Designing a minibinder for a bacterial reverse transcriptase-like protein

A lone tryptophan marked the site on our target, a bacterial reverse transcriptase-like protein. It sat among hydrophobic strand residues, beside a helix rich in charged side chains.

Here was the target: MRVYIWSDGAAMPNGGPAGAGYVVVGMGGVHLLSSEPLGDRTNNVAEYMAVRNALRAAADAGATSAYVRMDSAVVVGHLTGASRARAEHLIQLKEEVEAQKARYPGGVRFTRISRAQNGVADELAKNGARASKALSADRRR

And here was the starting minibinder, 83 residues long: MRVRRFIINLTREDVAEIGEQLAREFRAAGRPPPRTPEEVLEAKSARLRRGAQEIFRAPVEVIIDPVGEGYRLTIRIFEEDPR

A model of the two together, with the target as the first chain:
């Protein structure tokens, strides 16, 4: 079963409250929307966590191949091999994404799209970041 | 027909932040920016509706409701059954 995934991570600000957002659309009725608080993360970490979580959720729902659309040039470049992840924590996250990709016998393709084309995933990610901010405020009380 | 729903809760401050982002984008495109919270929410809602319509290939409504000092956006996607 093939799915199409829109994925985005947002930190508000960079290094502060972050969220993941994704949409999964597939033949055979696999349709997922998710908005997840991530706590304090950089933008690149949030992007990685979002696509890892999207691939995990889609594979758990029975997906066997995926077309993934993201607006992060950095993360797409790492995942397609156009550039190399250098920071140890990003290398570890890339490995986690690769582990989820291995669950797809039909393969996973990553394509960079503009932020304007990724508006639903972007809003889901920002909604998650807002939830992270609210949770941090409650803990400090 | 199947209806999918997603809810986004926004504080007053969230709407102001969205308004600042939209103002930058509108000016870059040579368009007058939204001036009121209602105009900000209508512009954001139109963008979400169009994006969701492209993703799901289905009609979409975005409903804006005041909730306390903030707002709730309800996205409704009207999909045909997959059969």
């Amino acid at each position: 079963m093939r799915v199409y995934i829109w994925s985005d991570g947002a930190a508000m600000p960079n290094g502060g409250p972050a969220g993941a957002g994704y949409v999964v659309v597939g033949m055979g009725g696999v349709h997922l929307l998710s908005s997840e608080p991530l706590g304090d993360r950089t933008n690149n970490v949030a992007e990685y966590m979002a696509v890892r979580n999207a691939l995990r959720a889609a594979a758990d729902a029975g997906a066997t191949s995926a077309y993934v659309r993201m607006d992060s040039a950095v993360v797409v470049g790492h995942l397609t091999g156009a550039s190399r992840a250098r920071a140890e924590h990003l290398i570890q996250l890339k490995e986690e994404v690769e582990a989820q990709k291995a669950r797809y016998p039909g393969g996973v393709r990553f394509t960079r799209i503009s932020r304007a084309q990724n508006g639903v995933a972007d809003e889901l990610a920002k909604n998650g970041a807002r939830a992270s901010k609210a949770l941090s405020a409650d803990r400090r009380r | 027909m199947r209806v999918r729903r997603f809810i986004i809760n926004l504080t007053r401050e969230d709407v102001a932040e969205i308004g600042e982002q939209l103002a930058r984008e509108f000016r870059a495109a040579g368009r007058p920016p939204p001036r009121t919270p209602e105009e900000v929410l209508e512009a954001k809602s139109a963008r979400l509706r169009r994006g969701a319509q492209e993703i799901f290939r289905a009609p979409v409504e975005v409903i804006i409701d005041p909730v306390g000092e903030g707002y709730r956006l309800t996205i409704r996607i009207f999909e045909e059954d997959p059969r």

All structures and binding effects came from computer predictions, not measurements. Each round made substitutions in the baseline, the best binder up to that point.

Round 1. Computationally, the binder carrying F6I, R35E and K44Y bound far less favorably than the starting baseline. Binder F6 had rested against target S35 and L124, K44 had formed a salt bridge with target E123, and R35 had no steady partner. The variant could not be placed reliably, so the lost charge pair was only a suspect.

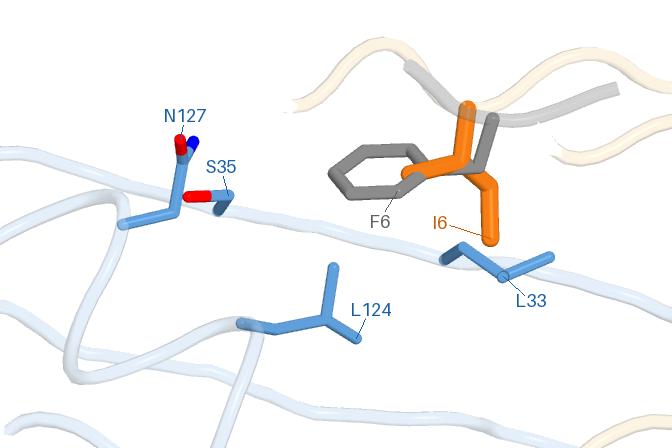
F6I near target L33, S35, L124 and N127, with the old side chain gray, the new one orange and target residues blue. The close-ups each come from a single predicted structure, whose polar contacts are dashed; only those that persist from model to model count as bonds in the text.

Round 2. R2M, I55A and E79D presumably made the binder inferior to the baseline at binding. On the second helix, I55 had covered target W6 and V120, whereas alanine reached only W6. The shorter D79 lost a hydrogen bond to target H31, and position 2 remained unengaged. Either loss of reach could have mattered.

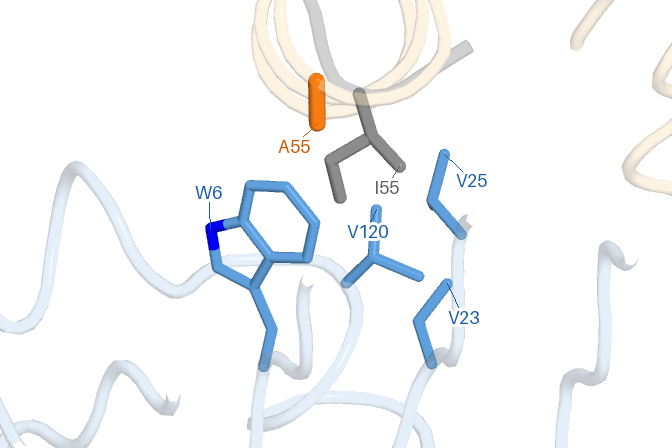
I55A beside target W6, V23, V25 and V120.

Round 3. Against the baseline, T11G, Q21E and G51Q likely won on binding, and all were kept. E21 turned a hydrogen bond with target K126 into a salt bridge. Where glycine had offered little, Q51 hydrogen-bonded to the backbone of target A116 and lay against target G119. Both plausibly helped, while loop position 11 made no steady contact.

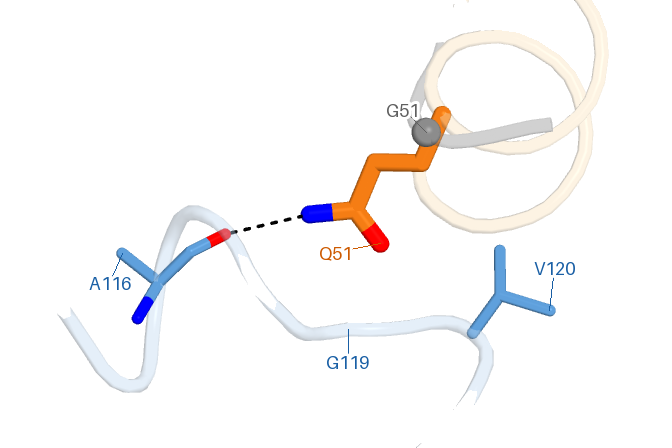
G51Q with target A116, G119 and V120.

Round 4. Seemingly, the affinity of the I18V and L48Q variant was far lower than the baseline's. Position 18 still grazed target R130 and position 48 still leaned on target E123, but binder Q51 lost its backbone hydrogen bond. Perhaps polar glutamine supported this part of the second helix less well than leucine.

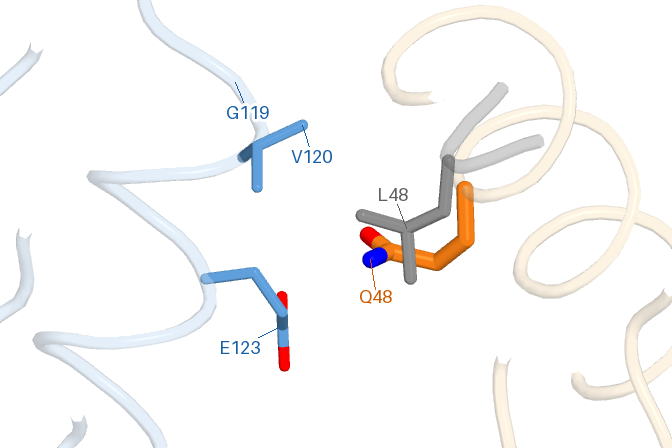
L48Q facing target G119, V120 and E123.

Round 5. With K44F alone, the binder was computed to bind far less favorably than the baseline. Lysine had given target E123 both a surface to rest on and an opposite charge. Phenylalanine could not supply that charge, a likely reason for the loss, though no dependable structure emerged to inspect.

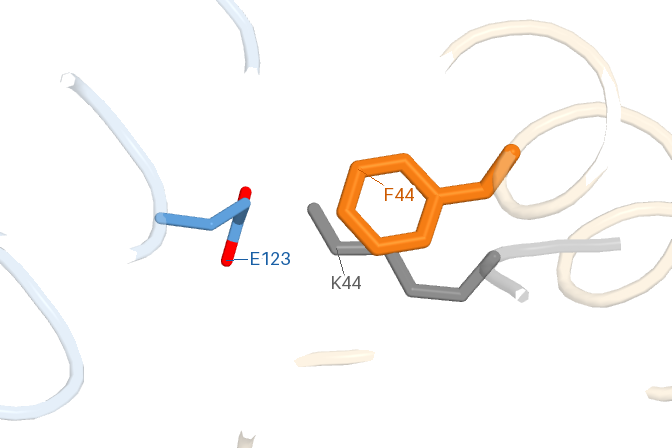
K44F opposite target E123.

Round 6. L10E, E80Q and P82G presumably left binding far inferior to the baseline's. On the first strand, L10 had lain against target R130. Glutamate made a salt bridge there but also approached the negative target E123, so repulsion and lost packing may have outweighed the gain. Loop positions 80 and 82 had little contact to lose.

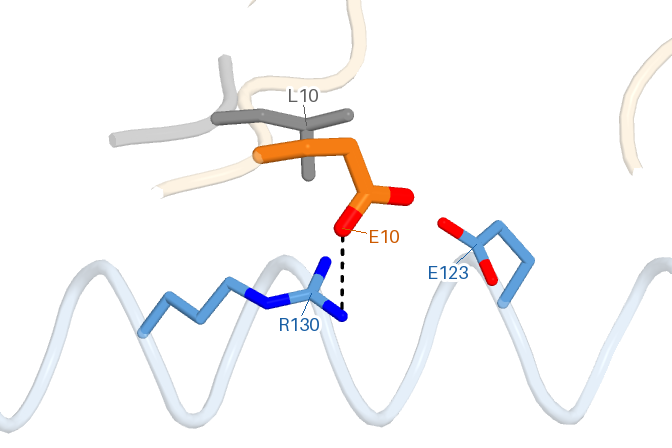
L10E with target E123 and R130.

Round 7. N9Y, E13K and K44L likely lost heavily to the baseline on binding. The backbone of binder N9 had hydrogen-bonded to target N127, while E13 and K44 had paired with target K133 and E123. Giving up both salt bridges may have hurt, but the variant's placement was too uncertain to tell.

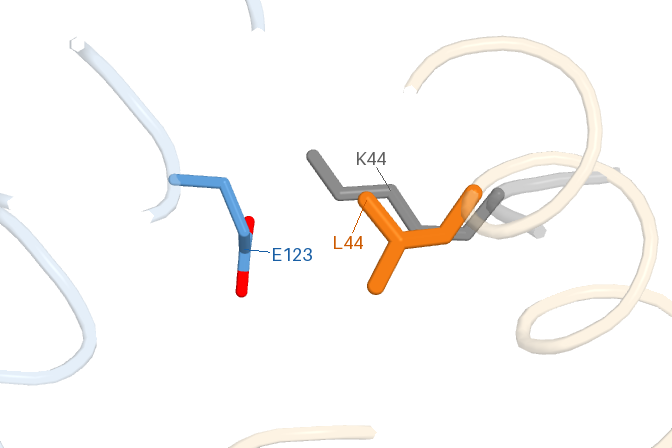
K44L near target E123, with the variant laid onto the earlier design's pose.

Round 8. The I7T and E79L variant's predicted affinity was higher, and it became the baseline. L79 settled against target H31, where glutamate had by then no steady contact, suggesting that the ring suited a nonpolar neighbor. Position 7 went from brushing target N127 to hydrogen-bonding with it through the binder's backbone. Neither could be credited separately.

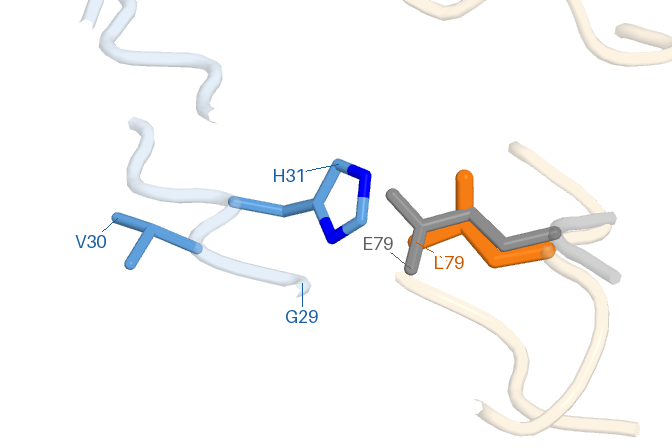
E79L alongside target G29, V30 and H31.

Round 9. Computationally, the binder carrying D14W, L48I and I55Y bound much less favorably than the baseline. W14 reached target M12 but surrendered the salt bridge to target R130, and I48 only skimmed target E123. Y55 added contact with target V23 and a hydrogen bond to the backbone of target Q117. The new aromatic contacts apparently could not cover the losses.

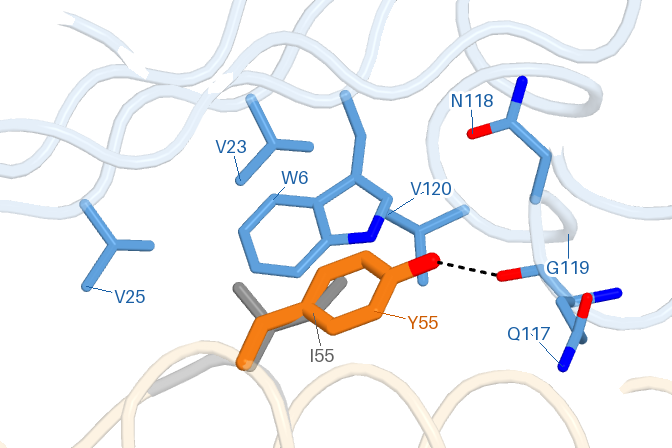
I55Y among target W6, V23, Q117 and V120.

Round 10. R4Y, N9E and E21Q presumably made a weaker binder than the baseline. Y4 engaged target H31 more closely than arginine had, and E9 preserved the backbone bond to target N127, although binder T7 lost its own. Neutral Q21 forfeited salt bridges to target R115 and K126, a plausible cost.

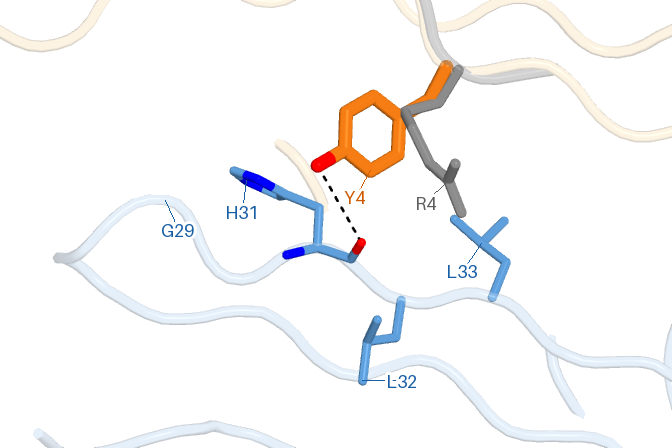
R4Y near target G29, H31, L32 and L33.

Round 11. Against the baseline, R4Y, F6W and Q51T likely lost on binding by a wide margin. Y4 met target L33 and binder W6 reached target V120, but T51 lacked glutamine's hydrogen bonds to the target backbone. Binder T7 and N9 also lost their bonds to target N127, perhaps because the bulky rings shifted their strand.

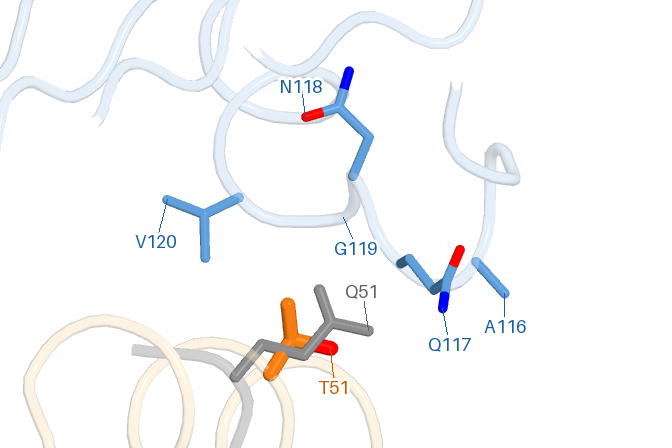
Q51T beside target A116 through V120.

Round 12. Seemingly, the I18R variant's affinity was higher than the baseline's, and the substitution stayed. From the first helix, isoleucine had scarcely reached target R130. Arginine formed a salt bridge with target E123 and lay along target K126, gains that apparently outweighed the nearness of that lysine's positive charge.

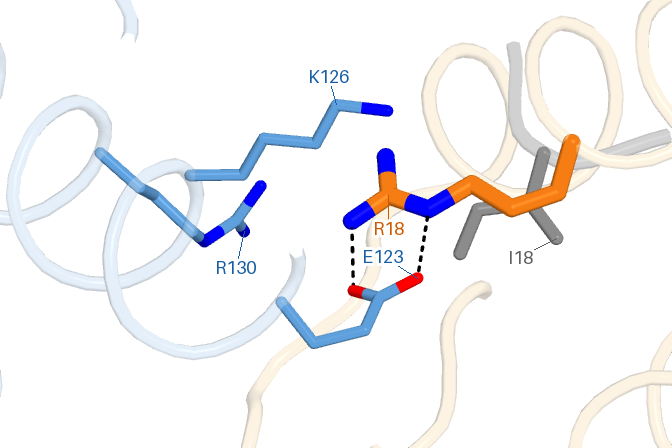
I18R with target E123, K126 and R130.

Round 13. With F6L and K44L, computed binding was less favorable than the baseline's. L6 kept target L124 but let go of target L33. L44 still pressed against target E123, now without a salt bridge, suggesting that packing alone could not replace lysine's charge.

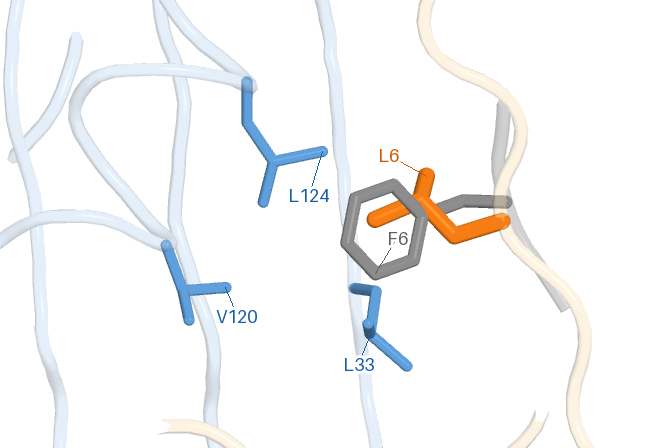
F6L near target L33, V120 and L124.

Round 14. D14Y, R18N and Q51S presumably made binding far inferior to the baseline's. Y14 traded the salt bridge with target R130 for a hydrogen bond and contact with target E123, while N18 lost arginine's bridge to that glutamate. S51 preserved the bonds to the target backbone, making the missing charge pairs the likelier explanation.

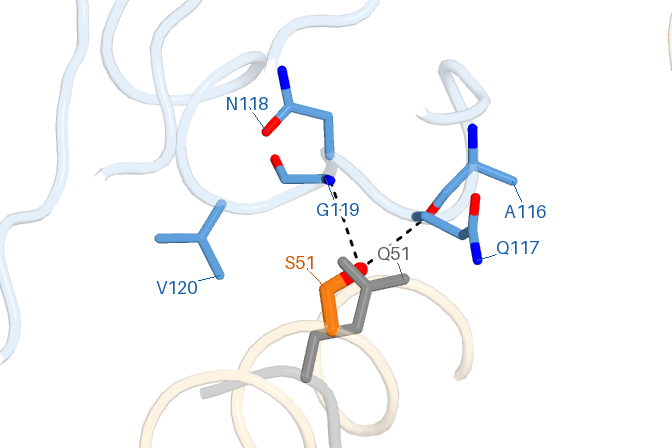
Q51S alongside target A116 through V120.

Round 15. F56L, on its own, likely lost badly to the baseline on binding. The phenylalanine ring had spanned target V23, V25, H31 and L33, and leucine retained only H31. This patch of sheet appeared to need the ring's breadth as well as its hydrophobicity.

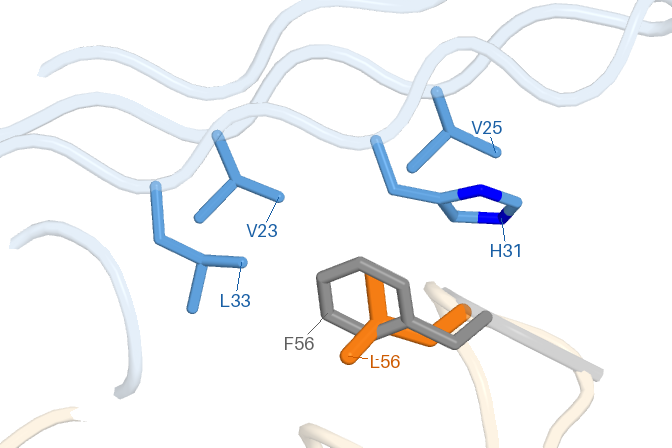
F56L facing target V23, V25, H31 and L33.

Round 16. The F6A, E38Q and G70D variant's modelled affinity was higher, making it the new baseline. On the third strand, D70 added a salt bridge to target R130. A6 kept target L33 but lost target L124, and position 38 remained unengaged. The new charge pair may have driven the gain, and a ring at position 6 seemed dispensable here.

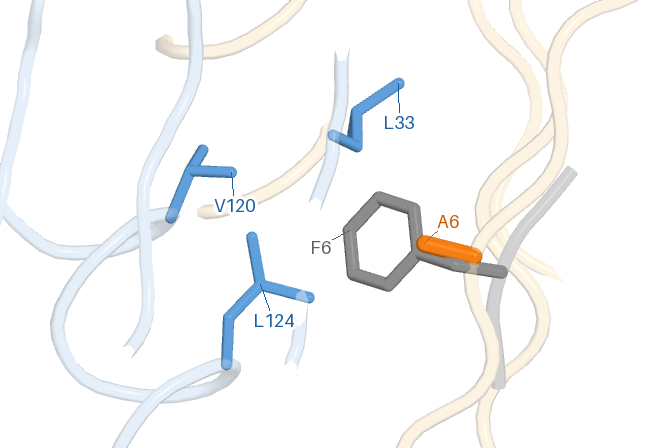
F6A beside target L33, V120 and L124.

Round 17. Computationally, the binder carrying R2F, R4Y and L79H bound less favorably than the baseline. Y4 touched target H31 but lacked arginine's hydrogen bond to its backbone, a possible cost. H79 contacted the same histidine, as leucine had, and position 2 lost only glancing contacts.

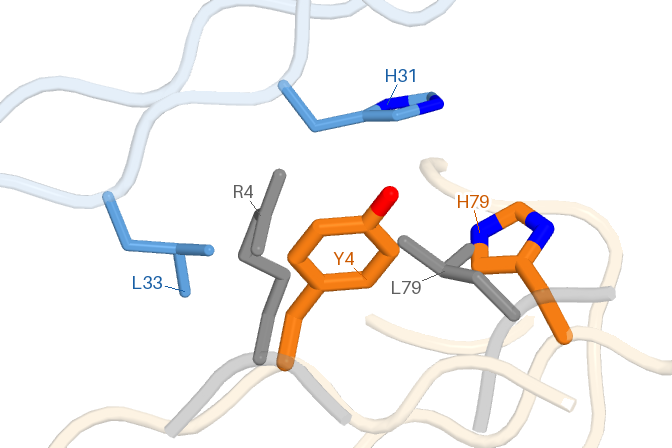
R4Y and L79H with target H31 and L33.

Round 18. E17D and E25D presumably left the binder far weaker than the baseline. Binder E17 had no steady partner, E25 had merely brushed target A116, and neither aspartate engaged the target. These contacts did not explain so large a drop, though elsewhere binder R18 lost its salt bridge to target E123.

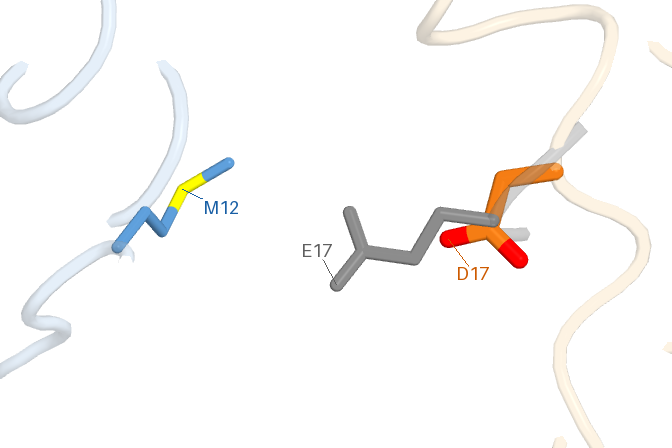
E17D shown with target M12.

Round 19. Against the baseline, D14H likely lost by a large margin on binding. Aspartate had formed a salt bridge with target R130, whereas histidine found no steady partner. Made alone, this substitution gave the clearest hint that position 14 needed its negative charge.

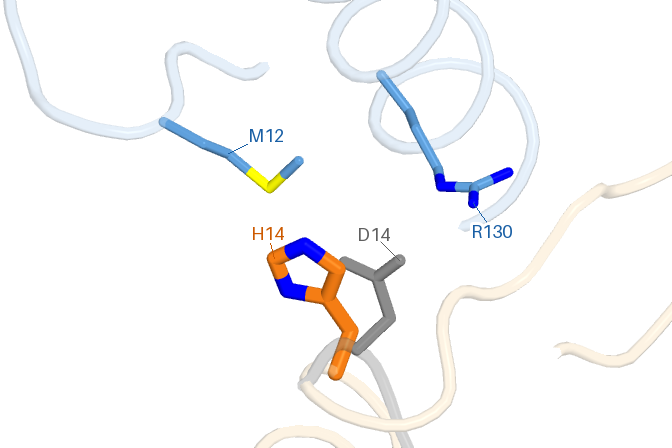
D14H near target M12 and R130.

The best design was therefore the one from round 16, predicted to bind far better than the start. It carried F6A, I7T, T11G, I18R, Q21E, E38Q, G51Q, G70D and E79L, and its interface was modelled with confidence.

Its sequence was: MRVRRATINLGREDVAERGEELAREFRAAGRPPPRTPQEVLEAKSARLRRQAQEIFRAPVEVIIDPVGEDYRLTIRIFLEDPR

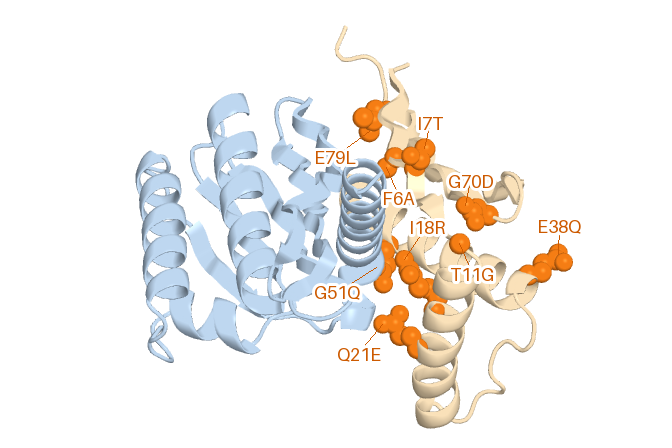
The final complex, with the target pale blue, the binder pale orange and side chains that differ from the start as orange spheres.

So what did this target want? Along its helix, the predictions favored complementary charges: binder K44 and R18 for target E123, binder D14 and probably D70 for target R130, and probably binder E21 for target K126. The favored design also hydrogen-bonded to the target backbone through Q51, and to target N127 through its own backbone at positions 7 and 9.

Over the target's sheet, the predictions favored hydrophobic cover, most clearly a broad aromatic ring at binder position 56, with I55 against target W6 and L79 against target H31. They disfavored removing the charge at binder position 14 or 44, or shrinking F56. Less certainly, because those substitutions came in groups, they also argued against an acid at position 10, tyrosine at 4, replacing L48, and shortening the glutamates at 17 and 25.